Reviewing a minibinder against a Bacillaceae enoyl-CoA hydratase/isomerase family protein

The target is an enoyl-CoA hydratase/isomerase family protein from Bacillaceae, and the sequence used here may be only one domain of it: MSNVVLGEKQGDGSLLITINRPEKRNAINYEVMERLGDVLSDAESDETVKMLMLTGRVDAAFCSGGDLSEFHTLPTEKEAYKMLSKMGMVVNKLATFPKPTAAFLNGTAVGEGAEFAAACDYRIARENSRFGFIQGK
The starting binder is a 77-residue minibinder, and it serves as the first baseline: ERKYKLILNGNFDASTEESRENALRFTRLFIRILEEEAEESDDEDDNAERQADIEALRALVARIEAADGTPVRVQPQ

Predicted starting complex, target first:
């Protein structure tokens, strides 16, 4: 089974985290949320990890947001809310991460993708890349 | 021609050494990753793209090292 989130230690104390669903424009499904949460938790407690860099996989968007097809399969409003709350908790964990974080914007970031990019301390982007943030309300 | 920009959260203070050092470390890290990918690939078109990115990122490093001469854009739109 392919890992939808890759975490690679770089040997200098940095951890490279890659969202790896290029055929889905790196959209966030439940598995991405779970894996990213696990990677962040492991990185927080790992003293050899000094900083994080988040990026998307080759040629695809950085992250195209939430994968709505999975949301429509949830049987109750309570389960849909729980899933959306999980997404928010993962974004918040990145935003409050106690080590330096950067997003490398290899492509488009919209919806939750823009929220992940905005959660990082630093963003490195090509001037022509599209980056949008959908504000609440 | 490709150009890269560094965008920090709104509390960025260009005079802080920690902020500048972190920006340099992140930018140099990505250059290293691209260089390693280019060494492992024999695809000439992909490697030309990687080299263009590397050159643009090296230009960003030079702007960051200049200390106060290169504005850093505020949050993306």
């Amino acid at each position: 089974m392919s890992n939808v989130v890759l975490g690679e230690k770089q040997g200098d104390g940095s951890l490279l985290i890659t969202i790896n669903r290029p055929e889905k424009r790196n959209a966030i499904n439940y598995e991405v949320m779970e894996r990213l949460g696990d990677v962040l938790s492991d990185a927080e407690s790992d003293e050899t990890v000094k900083m994080l860099m988040l990026t998307g996989r080759v040629d695809a968007a950085f992250c195209s947001g939430g994968d709505l097809s999975e949301f429509h399969t949830l049987p109750t409003e309570k389960e849909a809310y729980k899933m959306l709350s999980k997404m928010g908790m993962v974004v918040n964990k990145l935003a409050t991460f106690p080590k330096p974080t950067a997003a490398f914007l290899n492509g488009t970031a919209v919806g939750e993708g823009a929220e992940f990019a905005a959660a990082c301390d630093y963003r490195i982007a090509r001037e022509n890349s599209r980056f949008g943030f959908i504000q609440g309300k | 021609e490709r150009k890269y920009k560094l965008i920090l959260n709104g509390n960025f203070d260009a005079s802080t050494e920690e902020s500048r050092e972190n920006a340099l470390r992140f930018t140099r890290l990505f250059i290293r990753i691209l260089e390693e990918e280019a060494e492992e690939s024999d695809d000439e078109d992909d490697n030309a793209e990687r080299q263009a990115d590397i050159e643009a990122l090296r230009a960003l490093v030079a702007r960051i090292e200049a200390a106060d001469g290169t504005p850093v854009r505020v949050q993306p739109q």
Every structure and every outcome described here comes from computation; none of the binding has been measured.

The first mutant carries Leu8→Tyr, in the binder's first strand. Its predicted affinity is essentially unchanged, so the baseline stays as it is. Leu8 rests against the target's Tyr122, and its backbone hydrogen-bonds to the target's Arg123. Tyr8 still covers Tyr122 and also reaches the target's Asp121, but the backbone bond to Arg123 is no longer seen. Nearby, the backbone of the binder's Asn11 bonds to Asp121, and the binder's Phe12 touches the target's Pro100 and Asp121. The new contacts may simply offset the lost one.

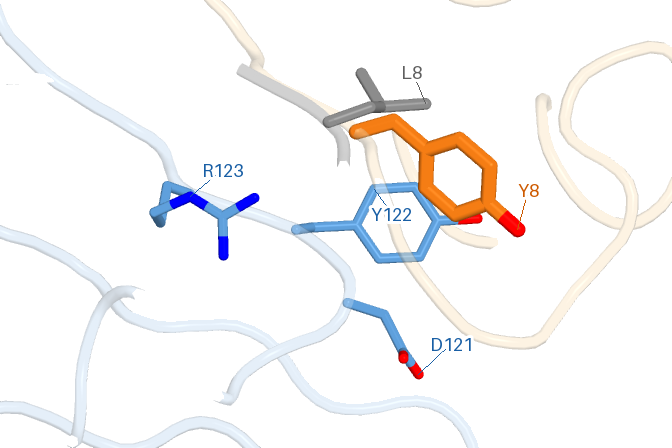
Close-up of Leu8→Tyr, with the old side chain in gray, the new one in orange and the target's Asp121, Tyr122 and Arg123 in blue. Each close-up shows one of several predicted models, with close polar atoms joined by dashes; the description keeps to bonds found in a majority of the models.

The next mutant has Asn9→Pro, in the loop just after that strand. It is computed to be neither more nor less favorable than the baseline, which is kept. Asn9 pairs backbone to backbone with the target's Asp121 and lies against it. Pro9 loses that pairing and only grazes Asp121 and Arg123. Proline has no backbone N–H, so it is generally a poor partner for this kind of pairing. Even so, the predicted cost is negligible, which suggests that this one contact carries little of the computed binding.

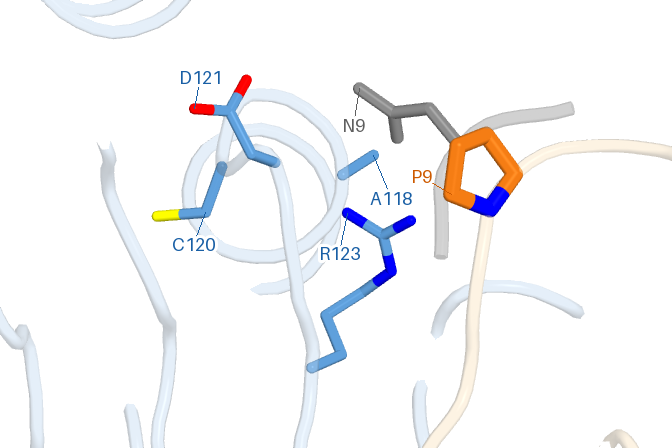
Close-up of Asn9→Pro, with the target's Ala118, Cys120, Asp121 and Arg123.

Phe12→Leu changes a residue a little further along the same loop. The mutant is a better predicted binder, and Leu12 is carried forward into a new baseline. Phe12 has no lasting contact with the target, whereas Leu12 settles against the target's Asp121 and Tyr122. A likely reason is that the smaller nonpolar side chain finds a place beside the Tyr122 ring that the bulkier phenylalanine does not use.

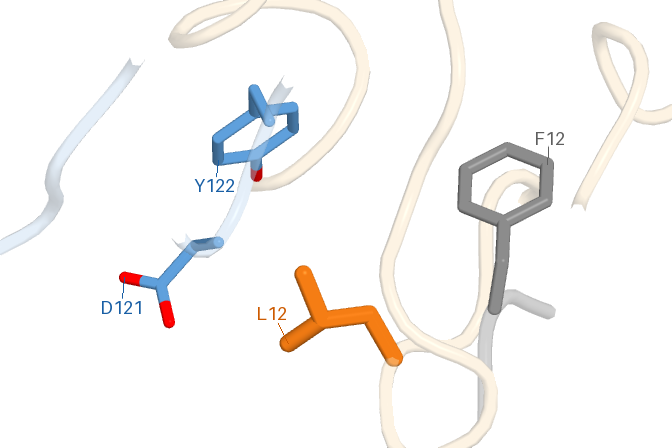
Close-up of Phe12→Leu, with the target's Asp121 and Tyr122.

Phe30→Gln falls in the middle of the binder's first helix. Predicted affinity falls steeply, and Phe30 is retained. In the baseline, Phe30 lies on the target's Met53 and Phe104, a nonpolar patch. With Gln30 the model no longer arrives at a trustworthy placement of the binder, so there are no new contacts to interpret. Exchanging an aromatic ring for a polar amide may weaken the hold on that patch, but this remains a tentative reading.

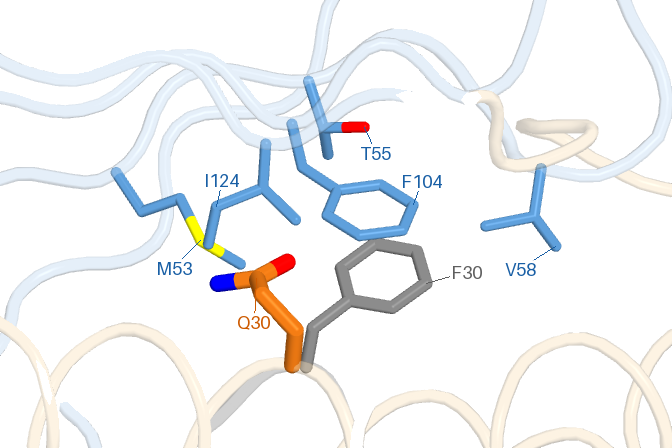
Close-up of Phe30→Gln, the variant laid onto the earlier design's pose, with the target's Met53, Thr55, Val58, Phe104 and Ile124.

The next mutant combines Ser19→Val/Glu36→Arg, both in the first helix. Together they are computed to be favorable, and both join the baseline. Residue 19 makes only slight contact with the target's Tyr122, before and after. Glu36 has no steady contact, while Arg36 forms a salt bridge with the target's Glu8. Elsewhere, the binder's Tyr4 gives up a hydrogen bond to the target's Arg126. Opposite charges meeting at Glu8 offer a plausible reason for the gain, but the two substitutions are not tested apart, so neither can claim it alone.

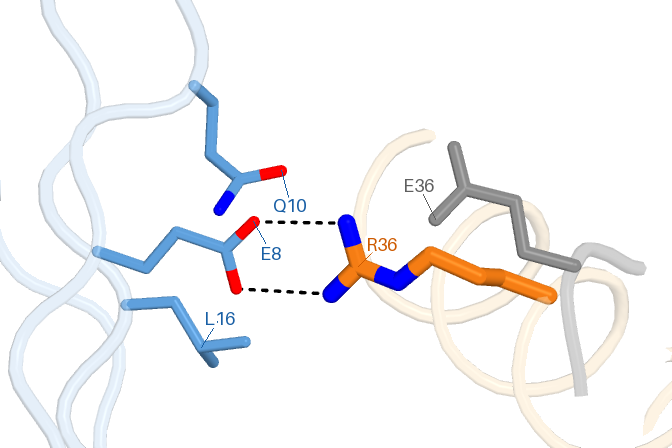
Close-up of Glu36→Arg, with the target's Glu8, Gln10 and Leu16.

Asp53→Leu/Gln77→Ile pairs a change in the binder's second helix with one at its C-terminal end. The mutant is a far poorer predicted binder, and the baseline stands. Asp53 makes only light contact with the target's Arg126 in this baseline, although the two form a salt bridge in the starting design; Gln77 has no steady contact. The model gives no dependable placement for the double mutant. Leucine removes a negative charge near a positive one, which could contribute, but contacts this slight do not explain so large a drop, and the two changes cannot be separated.

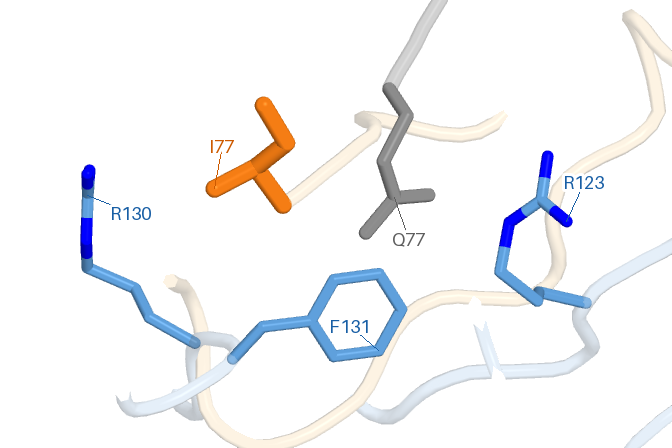
Close-up of Gln77→Ile, the variant laid onto the earlier design's pose, with the target's Arg123, Arg130 and Phe131.

Phe26→Tyr is a substitution in the first helix, where the side chain is surrounded by target residues. Predicted affinity holds level, and Phe26 stays. Phe26 touches the target's Met51, Leu52, Met53, Pro100, Thr101, Ala102 and Tyr122. Tyr26 keeps nearly all of these neighbors and adds hydrogen bonds to the backbone of Leu52, Pro100 and Thr101. The aromatic ring is preserved, which may be why little is lost; the extra polar contacts bring no computed benefit.

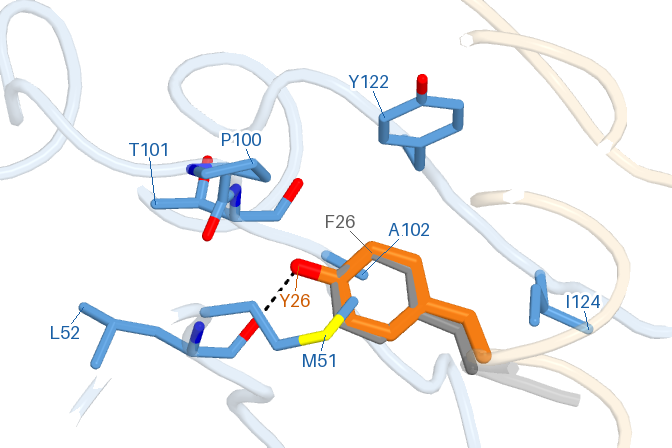
Close-up of Phe26→Tyr, with the target's Met51, Leu52, Pro100, Thr101, Ala102, Tyr122 and Ile124.

Arg25→Asn/Asp53→Trp changes one residue in each helix. The pair is computed to be strongly unfavorable, and neither change is kept. Arg25 lies along the target's Met51, and its side chain hydrogen-bonds to the backbone of the target's Asp12. Asp53 again only brushes Arg126. No reliable placement emerges for the mutant. The shorter, uncharged asparagine may be unable to replace what Arg25 does, but the tryptophan could be equally to blame.

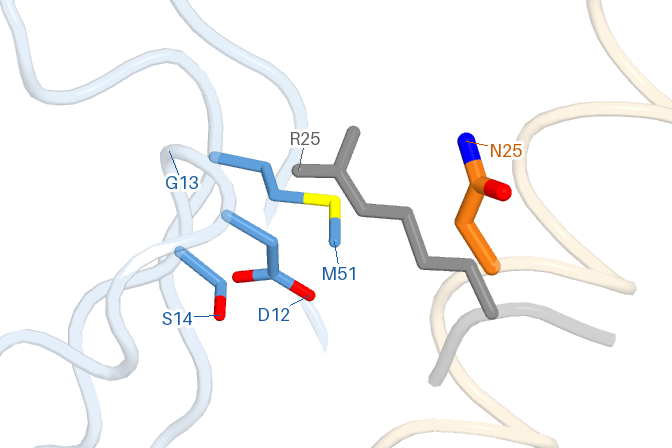
Close-up of Arg25→Asn, with the target's Asp12, Gly13, Ser14 and Met51.

Arg2→Pro/Phe26→Leu joins a change near the binder's N-terminus to another at position 26. This mutant is a poorer predicted binder, so the baseline is unchanged. Arg2 lies against the target's Arg126 despite their like charges, and Pro2 hardly meets it. Leu26 keeps Met51, Met53 and Ala102 and gains the target's Phe104 and Ile124, but it loses Leu52, Pro100, Thr101 and Tyr122. The binder's Tyr4 gains a hydrogen bond to Arg126, and its Arg25 moves from Met51 to Asp12. The loss of an aromatic ring at position 26 is a reasonable suspect, though the change at Arg2 is not ruled out.

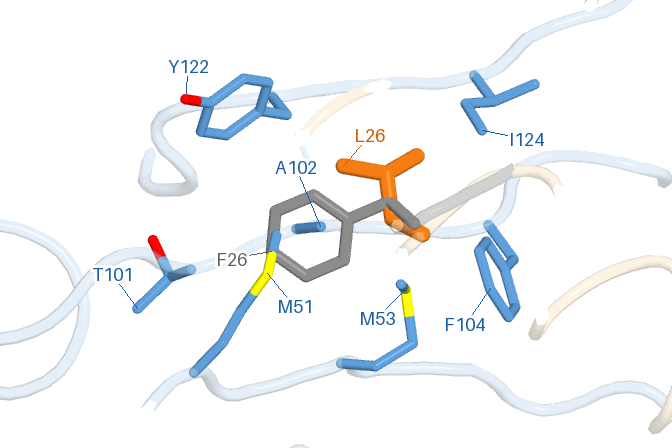
Close-up of Phe26→Leu, with the target's Met51, Met53, Thr101, Ala102, Phe104, Tyr122 and Ile124.

Arg36→Tyr returns to the far part of the first helix, now as a single substitution. Predicted affinity falls, and Arg36 remains. Arg36 holds a salt bridge with the target's Glu8; Tyr36 has no steady contact with the target at all. Tyrosine carries no positive charge to pair with the acidic Glu8, which fits the drop. Because nothing else changes, this comparison does show that arginine is preferred to tyrosine here in the model.

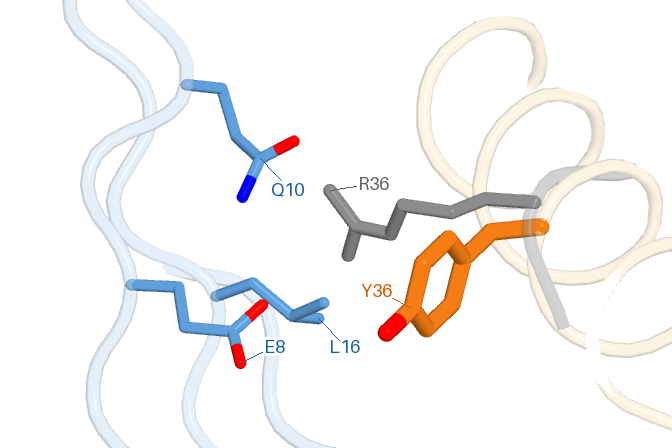
Close-up of Arg36→Tyr, with the target's Glu8, Gln10 and Leu16.

Arg36→His/Leu57→Gln tests position 36 again, together with a residue of the second helix. The result is a much poorer predicted binder, and the baseline is kept. Besides the Arg36 salt bridge to Glu8, the baseline has Leu57 resting on the target's Phe104. The model finds no convincing placement for the mutant. Histidine is a weaker source of positive charge than arginine, and glutamine is a polar replacement beside a nonpolar ring; either or both could matter.

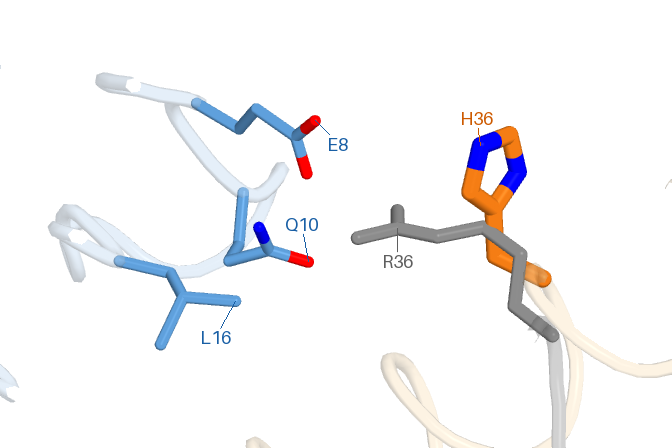
Close-up of Arg36→His, with the target's Glu8, Gln10 and Leu16.

Asp53→Glu keeps the negative charge in the second helix but lengthens the side chain. The substitution is computed to be unfavorable, and Asp53 stays. This is a surprise from the contacts alone, since Glu53 forms a salt bridge with the target's Arg126 where Asp53 barely reaches it. At the same time, the side chain of the binder's Arg25 loses its hydrogen bond to the backbone of the target's Asp12. That loss may offset the gain, but the contacts do not settle the matter. A new salt bridge is evidently no guarantee of stronger predicted binding.

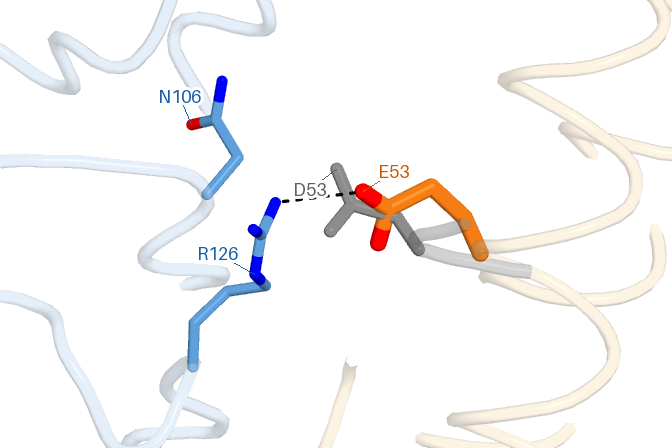
Close-up of Asp53→Glu, with the target's Asn106 and Arg126.

Phe30→Gln is now made again, this time in a baseline that contains Val19 and Arg36. Here it is a better predicted binder, and Gln30 is carried forward. Gln30 touches the same two target residues as Phe30, Met53 and Phe104, and the binder's Tyr4 gains contact with the target's Asn106. The long side chain of glutamine can evidently still cover this patch in the model. Why the same substitution fares so differently in the two baselines is not explained by the contacts; Val19, Arg36 or both may make the difference.

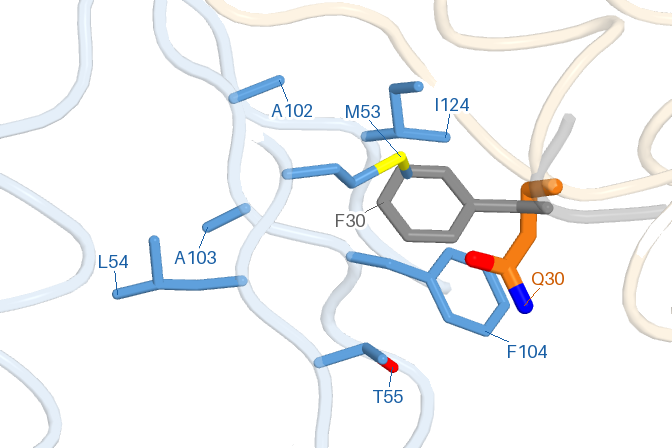
Close-up of Phe30→Gln, with the target's Met53, Leu54, Thr55, Ala102, Ala103, Phe104 and Ile124.

Asn9→Ala revisits the loop after the first strand. Predicted affinity does not move appreciably, and Asn9 is retained. Ala9 preserves both the backbone pairing with the target's Asp121 and the contact against it. Since alanine lacks the polar amide of asparagine, that amide appears to add little here.

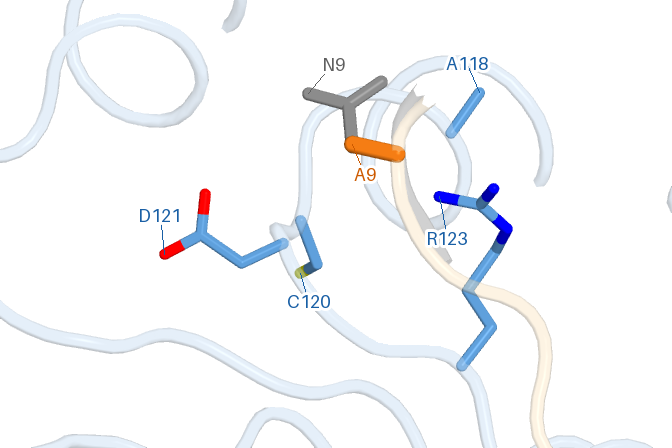
Close-up of Asn9→Ala, with the target's Ala118, Cys120, Asp121 and Arg123.

Thr27→Val/Glu37→Gln alters two more positions in the first helix. The mutant ranks level with the baseline by prediction, so the baseline stands. Thr27 only skims the target's Ile124, while Val27 makes fuller contact with it, nonpolar against nonpolar. Glu37 has a faint contact with the target's Val58, which Gln37 lacks. The backbone bond from the binder's Leu8 to the target's Arg123 also disappears. Small gains and losses may cancel.

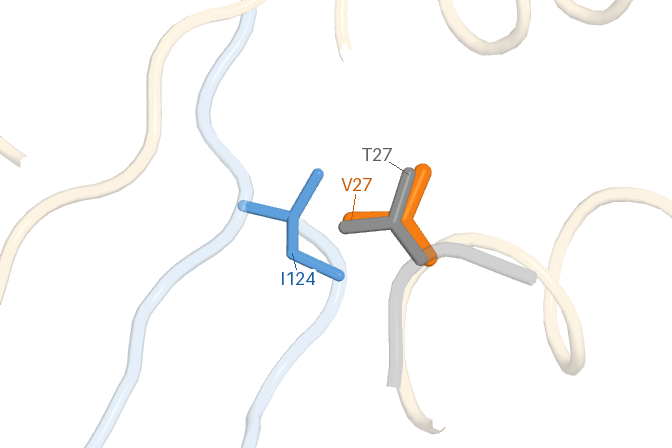
Close-up of Thr27→Val, with the target's Ile124.

Phe26→Ser/Gln30→Ser shortens two side chains in the middle of the first helix. Predicted affinity drops sharply, and both original residues remain. Ser26 comes only lightly near the target's Met51, Met53, Ala102 and Ile124, and Ser30 keeps Phe104 but loses Met53. The whole binder shifts on the target, Tyr4 leaves Asn106, and the Leu8 backbone bond to Arg123 is lost. Serine is small and polar, so it probably cannot fill the space that Phe26 occupies among nonpolar neighbors, though the share due to position 30 is unknown.

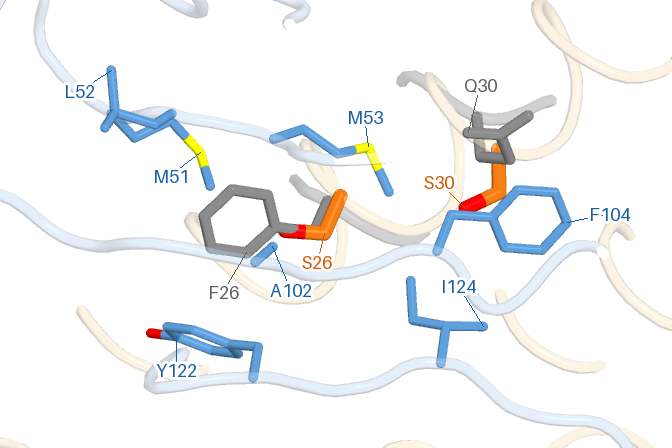
Close-up of Phe26→Ser/Gln30→Ser, with the target's Met51, Leu52, Met53, Ala102, Phe104, Tyr122 and Ile124.

Thr27→Val is then made on its own. It is as good a predicted binder as the baseline, but no better, and Thr27 stays. Val27 again rests more fully on the target's Ile124. The added nonpolar contact appears too modest to shift the prediction, with or without the change at Glu37.

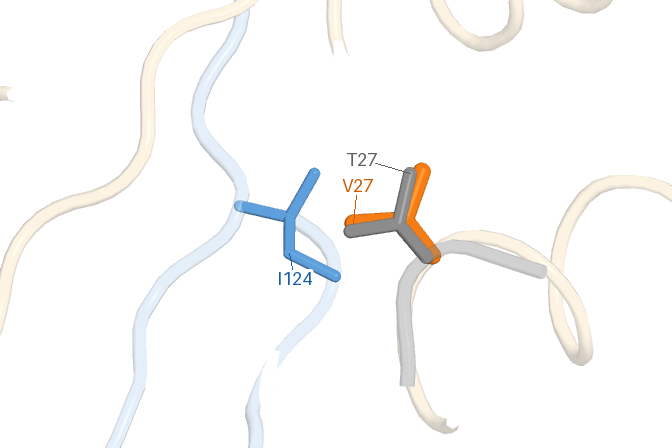
Close-up of Thr27→Val, with the target's Ile124.

The best design overall is therefore the baseline with Leu12, Val19, Gln30 and Arg36, and it is a far better predicted binder than the starting design: ERKYKLILNGNLDASTEEVRENALRFTRLQIRILEREAEESDDEDDNAERQADIEALRALVARIEAADGTPVRVQPQ

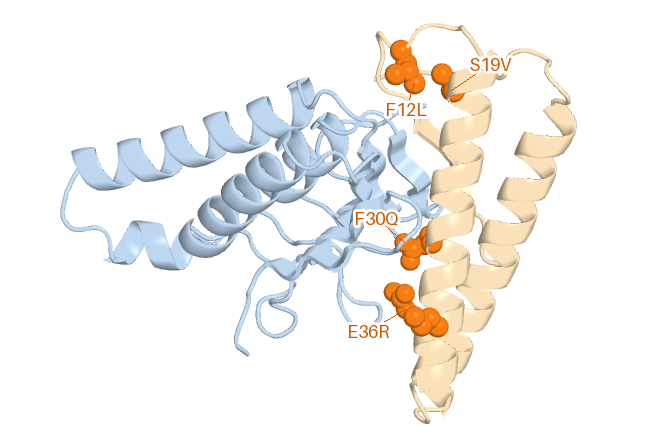
The whole final complex, with the target in pale blue, the binder in pale orange and the side chains that differ from the start shown as orange spheres.

Taken together, the predictions favor a binder that does three things on this target. First, it lays a strand, residues 3 to 9, along the target's 121–127 stretch, held largely by backbone hydrogen bonds. Side chains at the end of that strand seem forgiving: Leu8 tolerates tyrosine, and Asn9 tolerates alanine or even proline. In the loop that follows, a leucine at position 12, against Asp121 and Tyr122, is preferred to phenylalanine.

Second, it presses the first helix onto the nonpolar surface around Met51, Met53, Ala102, Phe104 and Tyr122. Position 26 is central, and an aromatic side chain looks safest: phenylalanine and tyrosine perform alike, while leucine and serine appear only in weaker mutants that also carry another change. Position 30 accepts glutamine in the final setting, but the same residue fails badly in an earlier one, so it should be judged together with its surroundings. Filling out position 27 brings no predicted gain.

Third, it matches charge at the rim. Arginine at position 36 suits the acidic Glu8 and is clearly preferred to tyrosine; in the final model it hydrogen-bonds to the neighboring Gln10 instead, so its exact partner is uncertain. Arg32 forms a salt bridge with Asp12, though it is never varied. Asp53 is best left alone: glutamate is worse despite its salt bridge to Arg126, and leucine and tryptophan occur only in pairs that fail badly. What to avoid, then, is a small polar residue at the center of the helix, the loss of positive charge near Glu8, and the assumption that one more visible contact must mean stronger predicted binding.